Designing a minibinder for an XRE family transcriptional regulator

The target is an XRE family transcriptional regulator from Chryseobacterium: MAYEKKKTQREIDAENIPDEFGVLKRFYLGVFYVIAVERMHGFRTFCEKHGLDTGNLSRIIKTPTMKFNPQYLSILVVHYGFSAHWLLTGEGPMIVNTEETPEE

The starting design is a 72-residue minibinder: NNPFYEYEDFIEDMTIGAKMLLEMLKSKGDPSEREKEIIRMLEEILRKFKNGEISNREFYERVRAVFLKALQ

Structure prediction before any mutation:
Amino acid sequence: MAYEKKKTQREIDAENIPDEFGVLKRFYLGVFYVIAVERMHGFRTFCEKHGLDTGNLSRIIKTPTMKFNPQYLSILVVHYGFSAHWLLTGEGPMIVNTEETPEE
Amino acid sequence: NNPFYEYEDFIEDMTIGAKMLLEMLKSKGDPSEREKEIIRMLEEILRKFKNGEISNREFYERVRAVFLKALQ
């Protein structure tokens, strides 16, 4: 009764990503962060905005051995200010804090 | 015509994101006071949602608020 088996599998898959796929974990945390913060209507909206295959990316979290294109990281870096260093290594701040209040 | 937060896939993704942030913060050996507060907020939000105490909309808005707070 207390367990939701269908949602548990998706969470288990994310938690079981090997260390060599730590970049993948940080990528998905970043994507879900962007979806929430930018008030996007879902994972499909994020993917369509950036020309990504929604089905492929939706499945990788369930099957971490699927191919992951490292160029996907540049979307978070270029469009949303994520630290490439954090994405690649887990070290440092997740977002490069660009607090600019231009008087321009 | 359903609000986007009423879709099961959307809420599942927000739950995964919230749990991933929580795990990341708890795995740090010496969390700051700010990070401890965020941990408490995430645990409370996840507990209340699991118990049916808050709606999909409220869950989404609270998760979003924590994400915004975590990076400031």

Every structure and effect on binding described here comes from computation, not experiment.

The first mutant carries two swaps in the binder's first helix, D9E and S27K. Neither Asp9 nor Ser27 has a lasting contact with the target. One would expect this mutant to bind more tightly than the starting design. Glu9 still finds no partner, but Lys27 forms a salt bridge with target Asp19, despite the nearby positive charge of target Lys25, and binder Phe10 gains contact with target Ile35. The bridge is a plausible cause, though neither swap is tested alone. Both carry forward into the best design so far.

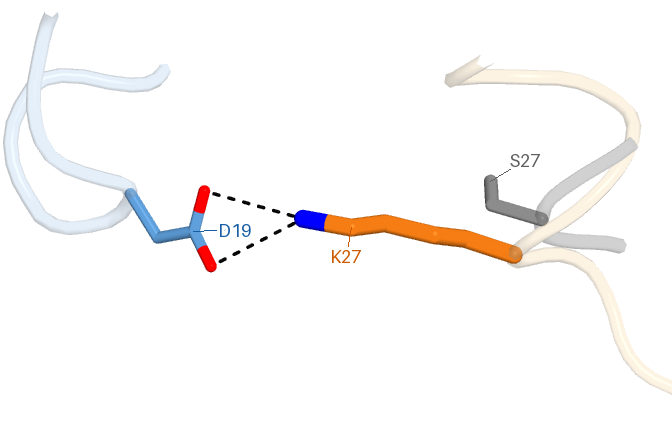
S27K beside target Asp19, with the old side chain in gray, the new one in orange and the target in blue. Dashes in these pictures mark polar contacts in a single prediction; some don't hold up in repeat predictions, and the text doesn't count them.

F10A removes a first-helix ring that rests against target Ile35, His41 and Gly42. The prediction places it far below the best design so far. Ala10 reaches only His41, and binder Met14 also loses Ile35. New contacts from binder Glu9 and Asp13 apparently cannot replace the broad surface of the ring, so Phe10 stays.

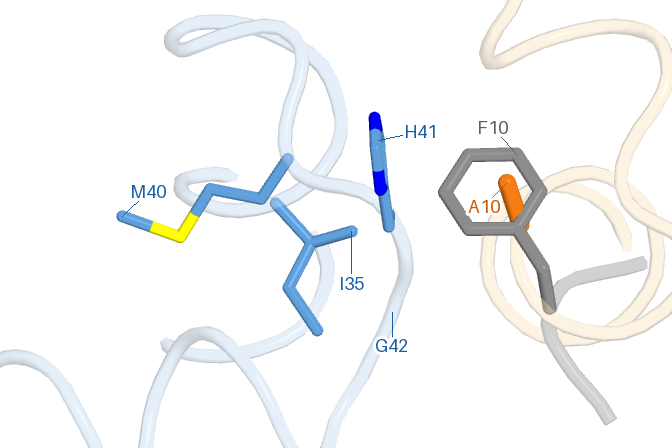
F10A with target Ile35, Met40, His41 and Gly42.

D13Q neutralizes a first-helix aspartate that pairs with target Arg10 and touches target Phe32. The calculation suggests about the same binding. Gln13 keeps Phe32, adds target Gly42 and Phe43, and hydrogen bonds to the Phe43 backbone, while binder Glu12 takes over the bridge to Arg10. This looks like an even trade, and Asp13 is retained.

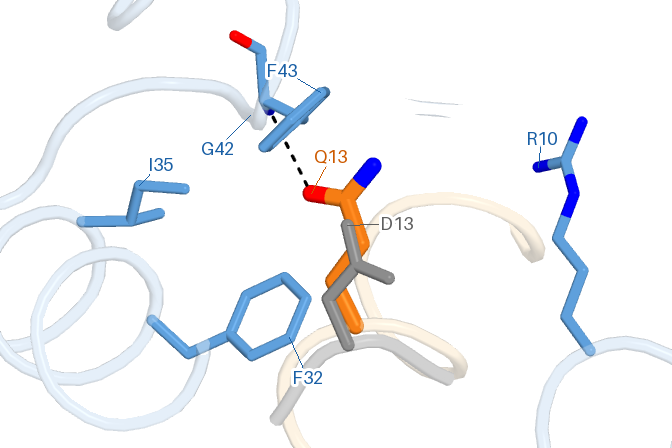
D13Q with target Arg10, Phe32, Gly42 and Phe43.

F4Y adds a hydroxyl to Phe4, which sits in the binder's opening loop and leans on target His41. Predicted binding is comparable to that of the best design so far. Tyr4 leans on the same histidine, probably because the aromatic ring is preserved. The swap is not kept.

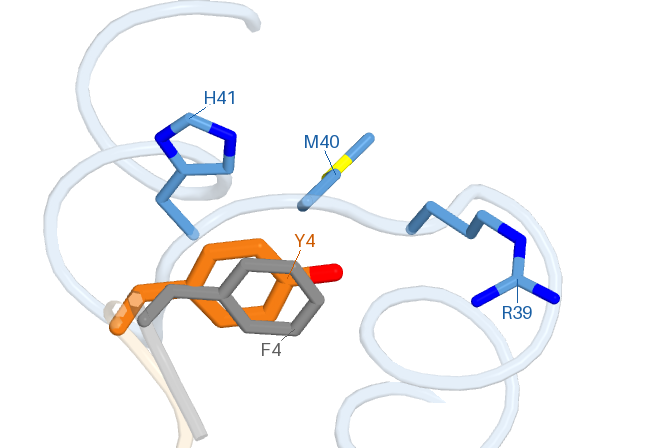
F4Y near target Arg39, Met40 and His41.

The next mutant combines F4V, at that same His41 contact, with M24F, where the first helix meets target Leu29. Its hold on the target is predicted to fade sharply. Val4 still touches His41, while Phe24 only grazes Leu29. Losing the loop's ring may hurt, as may replacing a flexible methionine with a rigid side chain, but the two effects cannot be separated. Both swaps are dropped.

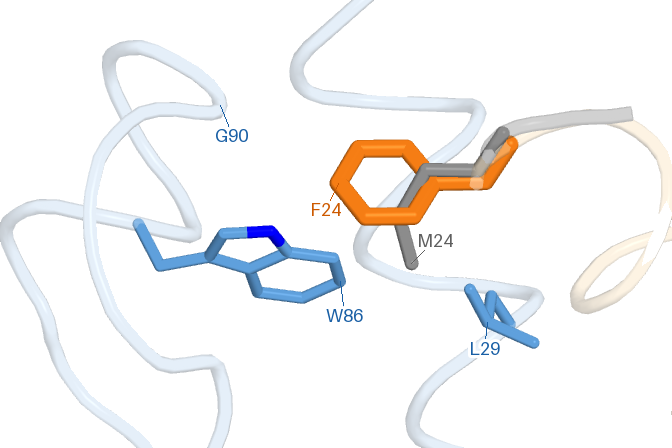
M24F with target Leu29, Trp86 and Gly90.

L21V and E23K come together in the first helix. Leu21 lies against target Leu29, and Glu23 bridges to target Lys25 while sitting near the like charge of target Asp19. These swaps are expected to leave a much weaker binder. The model cannot place it reliably on the target, so there are no new contacts to read. Valine is a poorer helix former than leucine, and Lys23 could repel Lys25, but these are guesses. Neither swap is kept.

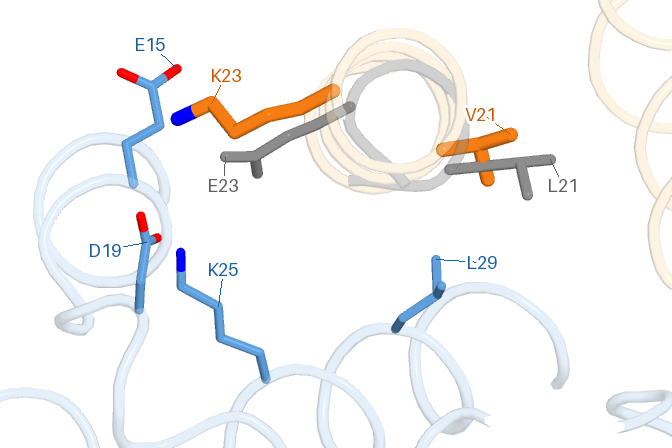
L21V and E23K with target Glu15, Asp19, Lys25 and Leu29.

In the binder's third helix, E61Q takes the charge off a glutamate that forms a salt bridge with target Arg39. One would expect far weaker binding than with the best design so far. Gln61 has no stable target contact, and binder Tyr60 loses its hydrogen bond to Arg39 too. Since glutamine is nearly the same size, the negative charge is probably what holds the arginine in place for both partners. Glu61 stays.

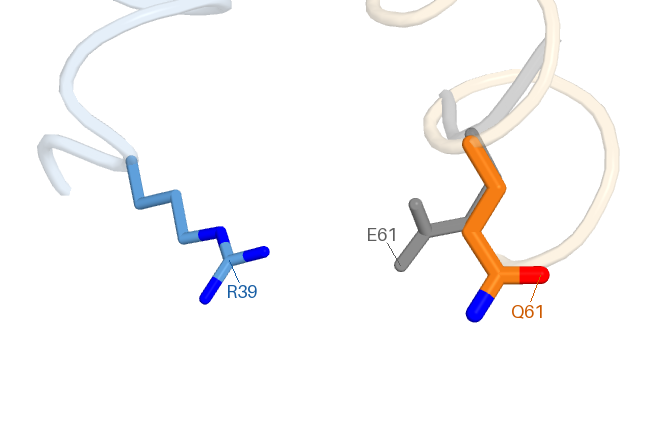
E61Q beside target Arg39.

L71Y and Q72A alter the end of the binder. Leu71, in the third helix, nestles against target Tyr33, Met94 and Ile95, while Gln72 has no regular partner. The prediction puts this mutant about level with the best design so far. Tyr71 keeps Tyr33 and Met94 but not Ile95, and Ala72 remains uninvolved. The patch seems to tolerate a larger side chain without rewarding it, and neither swap goes forward.

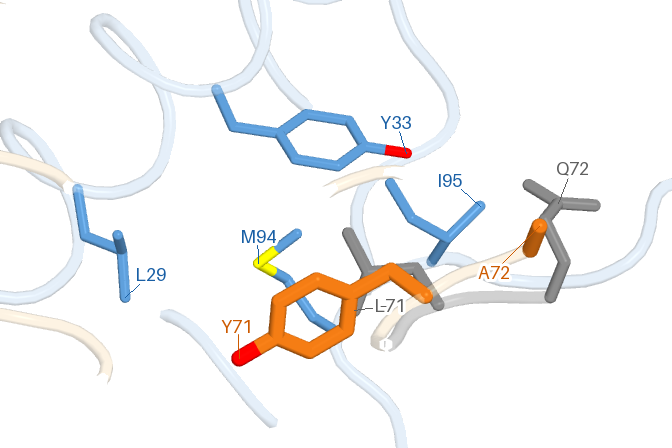
L71Y and Q72A with target Leu29, Tyr33, Met94 and Ile95.

D13M puts a hydrophobic side chain where binder Asp13 meets target Arg10 and Phe32. The calculation suggests much poorer binding. Met13 touches target Phe32 and Phe43, and binder Glu12 again picks up Arg10, but the backbone hydrogen bond that Gln13 made is absent. Along the helix, binder Met14, Met20 and Glu23 lose target Ile35, Leu29 and Lys25, respectively. Position 13 appears to need a polar group, though not necessarily a charge, and Asp13 remains.

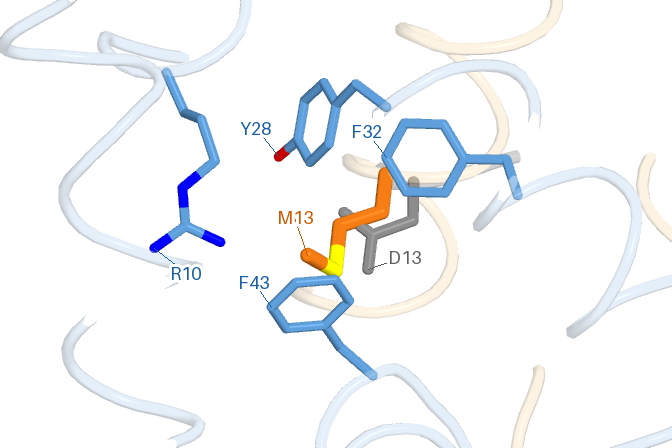
D13M with target Arg10, Tyr28, Phe32 and Phe43.

F4I replaces the loop ring on target His41 with a branched aliphatic side chain. Predicted binding is reduced relative to the best design so far. Ile4 still touches His41, so the contacts alone do not explain the drop. A flat ring may simply fit a histidine better, in keeping with the result for tyrosine. Phe4 is retained.

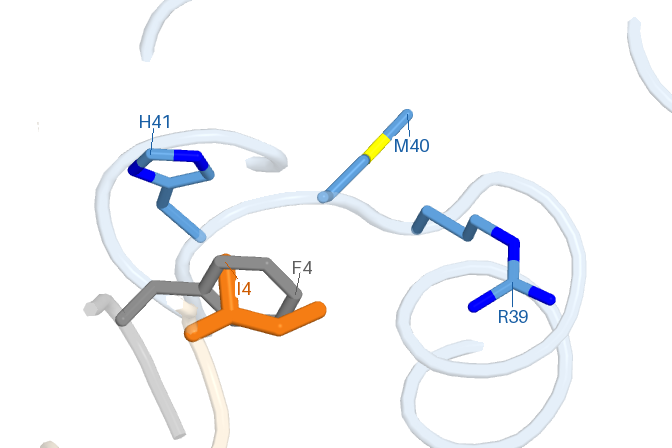
F4I near target Arg39, Met40 and His41.

E61P returns to the third-helix glutamate that pairs with target Arg39. In the model, binding falls away steeply. As with glutamine, both the salt bridge and the hydrogen bond from binder Tyr60 to Arg39 disappear, and binder Met20 also loses target Tyr28. Proline may strain the helix, but the missing charge could account for both results at this position. The swap is discarded.

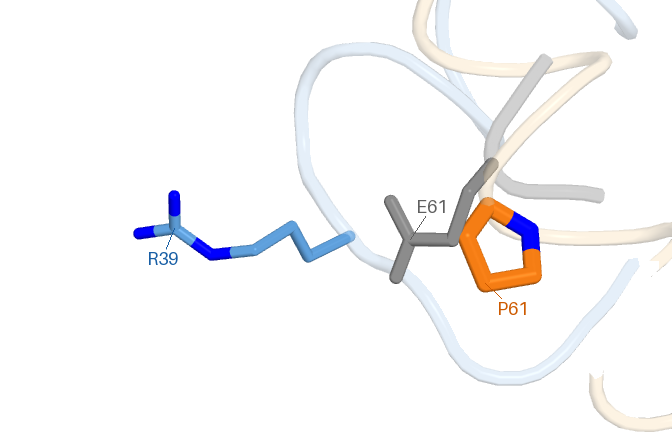
E61P beside target Arg39.

E9M changes a first-helix glutamate that has no persistent contact with the target. The swap is predicted to make a far weaker binder. Met9 only brushes target Arg10 and His41, while binder Phe4 loses His41 and binder Phe10 and Met14 both lose target Ile35. A few contacts form elsewhere, but a hydrophobic residue here seems to disturb how its neighbors sit. Glu9 stays.

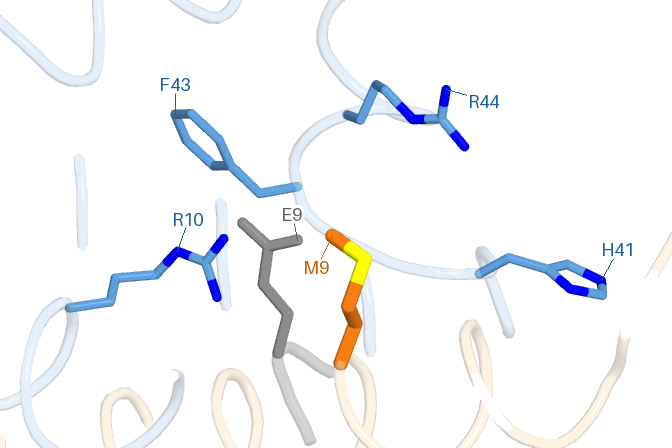
E9M with target Arg10, His41, Phe43 and Arg44.

L71V shortens the third-helix leucine that touches target Tyr33, Met94 and Ile95. One would expect this mutant to bind more tightly than the best design so far. Val71 keeps Tyr33 and Ile95 and gives up Met94, and binder Glu23 loses its bridge to target Lys25. These contacts do not explain the gain, although a compact side chain might let the helix end settle more comfortably. L71V joins D9E and S27K in the best design so far.

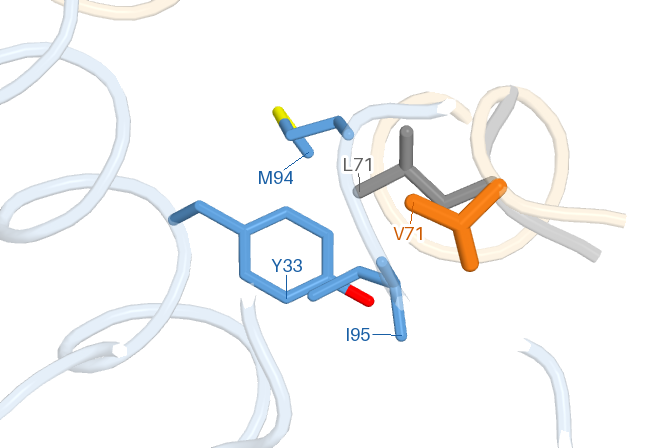
L71V with target Tyr33, Met94 and Ile95.

F67R replaces a third-helix ring lying against target Tyr33 and Ala36 with a long, charged side chain. The prediction ranks it far below the best design so far. No reliable bound arrangement emerges, so the reason is uncertain. Burying a charge on this largely nonpolar surface would probably be costly, and Phe67 is kept.

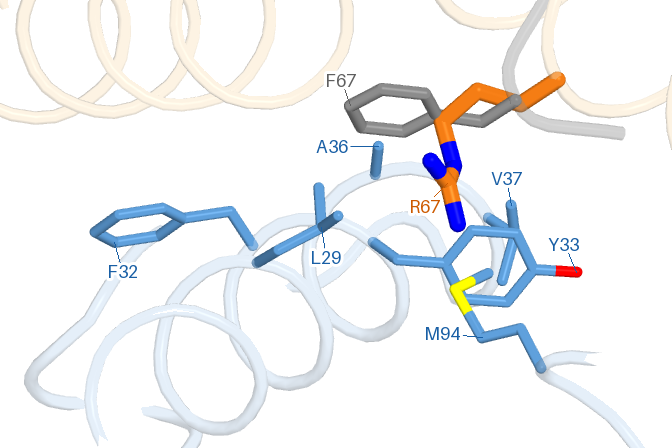
F67R laid onto the earlier design's pose, with target residues including Phe32, Tyr33, Ala36 and Val37.

R64Q changes a third-helix arginine that hydrogen bonds to the backbone of target Ala36 and Val37. It also lies along both residues and target Arg39, despite the like charge. The calculation points to much poorer binding. Gln64 retains only the hydrogen bond to Ala36, and binder Glu61 loses its bridge to Arg39. Arginine's reach and hydrogen bond donors seem to outweigh any repulsion, so Arg64 stays.

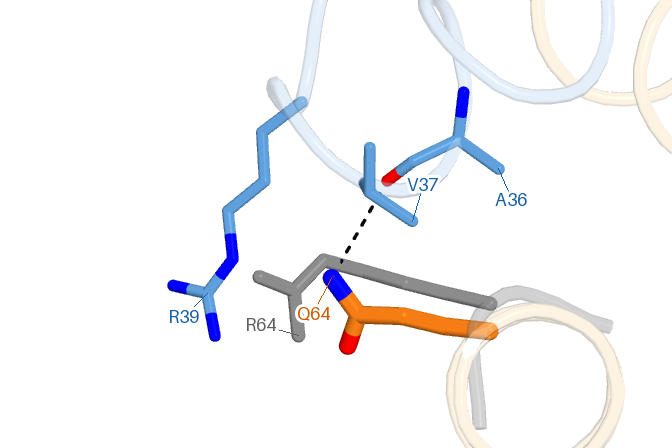
R64Q with target Ala36, Val37 and Arg39.

F10A is now tried with Val71 in place, again removing the ring that covers target Ile35, His41 and Gly42. Predicted binding is greatly reduced relative to the best design so far. Ala10 touches His41 and forms a backbone hydrogen bond with it, but binder Met14 loses Ile35 and binder Tyr60 loses its bond to target Arg39. New contacts nearby again seem unable to make up for the ring, and the swap is dropped.

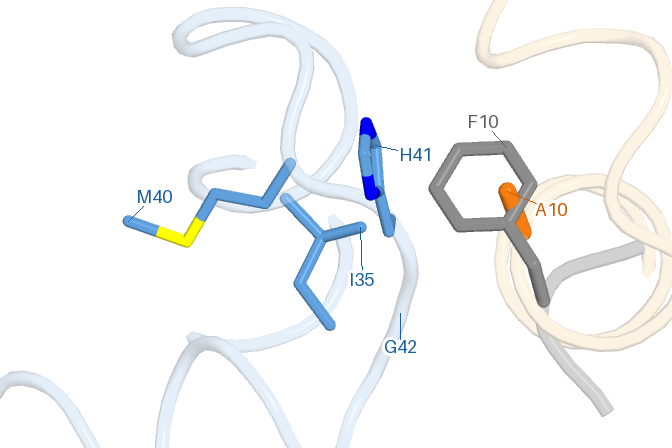
F10A in the Val71 design, with target Ile35, Met40, His41 and Gly42.

F4T puts a small polar residue in place of the loop phenylalanine on target His41. The mutant's grip is predicted to weaken greatly. Thr4 makes no lasting target contact, and the first helix's contacts shift, with binder Ile16 losing target Ala14 and binder Lys19 losing its bridge to target Glu15. Threonine has neither a ring nor isoleucine's hydrophobic bulk, which may be why it lets go of His41. Phe4 stays.

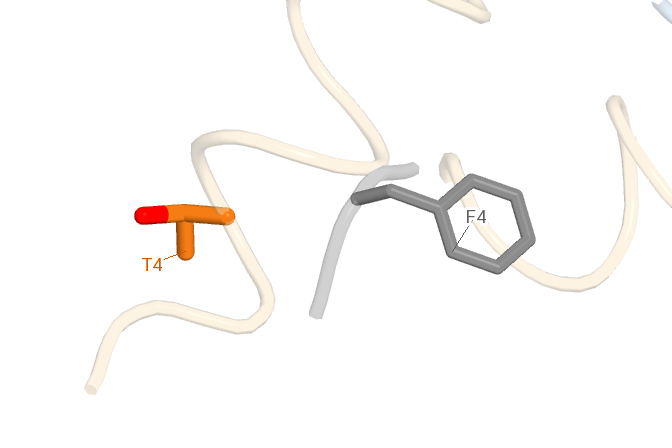
F4T with the old binder laid onto the new pose, where no target residue is close enough to be drawn.

The best design overall carries D9E, S27K and L71V, and is predicted to bind far better than the starting design, with a confidently modelled interface.

Its sequence is: NNPFYEYEEFIEDMTIGAKMLLEMLKKKGDPSEREKEIIRMLEEILRKFKNGEISNREFYERVRAVFLKAVQ

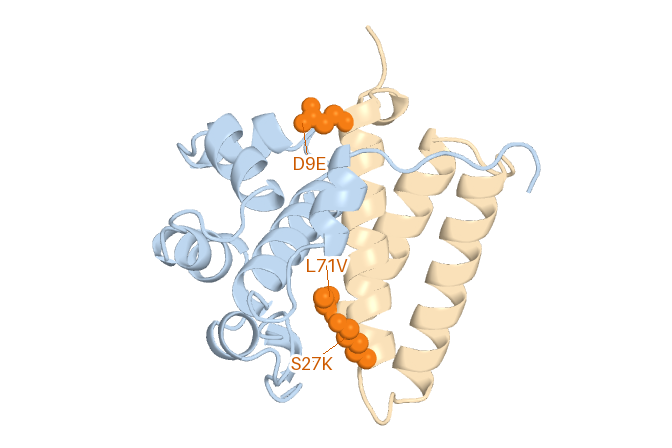
The final complex, with the target in pale blue, the binder in pale orange and the side chains changed by D9E, S27K and L71V as orange spheres.

For this target, the predictions favor a binder that covers the nonpolar stretch from target Leu29 to Val37 and sets aromatic rings beside target His41. On the binder, that means phenylalanine at positions 10 and 67, and phenylalanine or tyrosine at position 4, with Met14, Ile16, Met20, Leu21, Met24 and Leu68 supplying further packing. At position 71, compact valine is preferred to leucine.

Around that core, the predictions favor specific polar partners. Binder Glu61 and Tyr60 hold target Arg39, and binder Arg64 reaches the backbone of target Ala36 and Val37. Binder position 13 suits a polar residue, either aspartate or glutamine. Binder Lys27, facing target Asp19, is favored together with Glu9.

The swaps to avoid, by these predictions, are those that strip the rings from binder positions 4 and 10, put arginine at 67, remove the charge at 61, shorten Arg64, or place methionine at 9 or 13. Position 9 shows that even a residue with no lasting target contact can matter to predicted binding.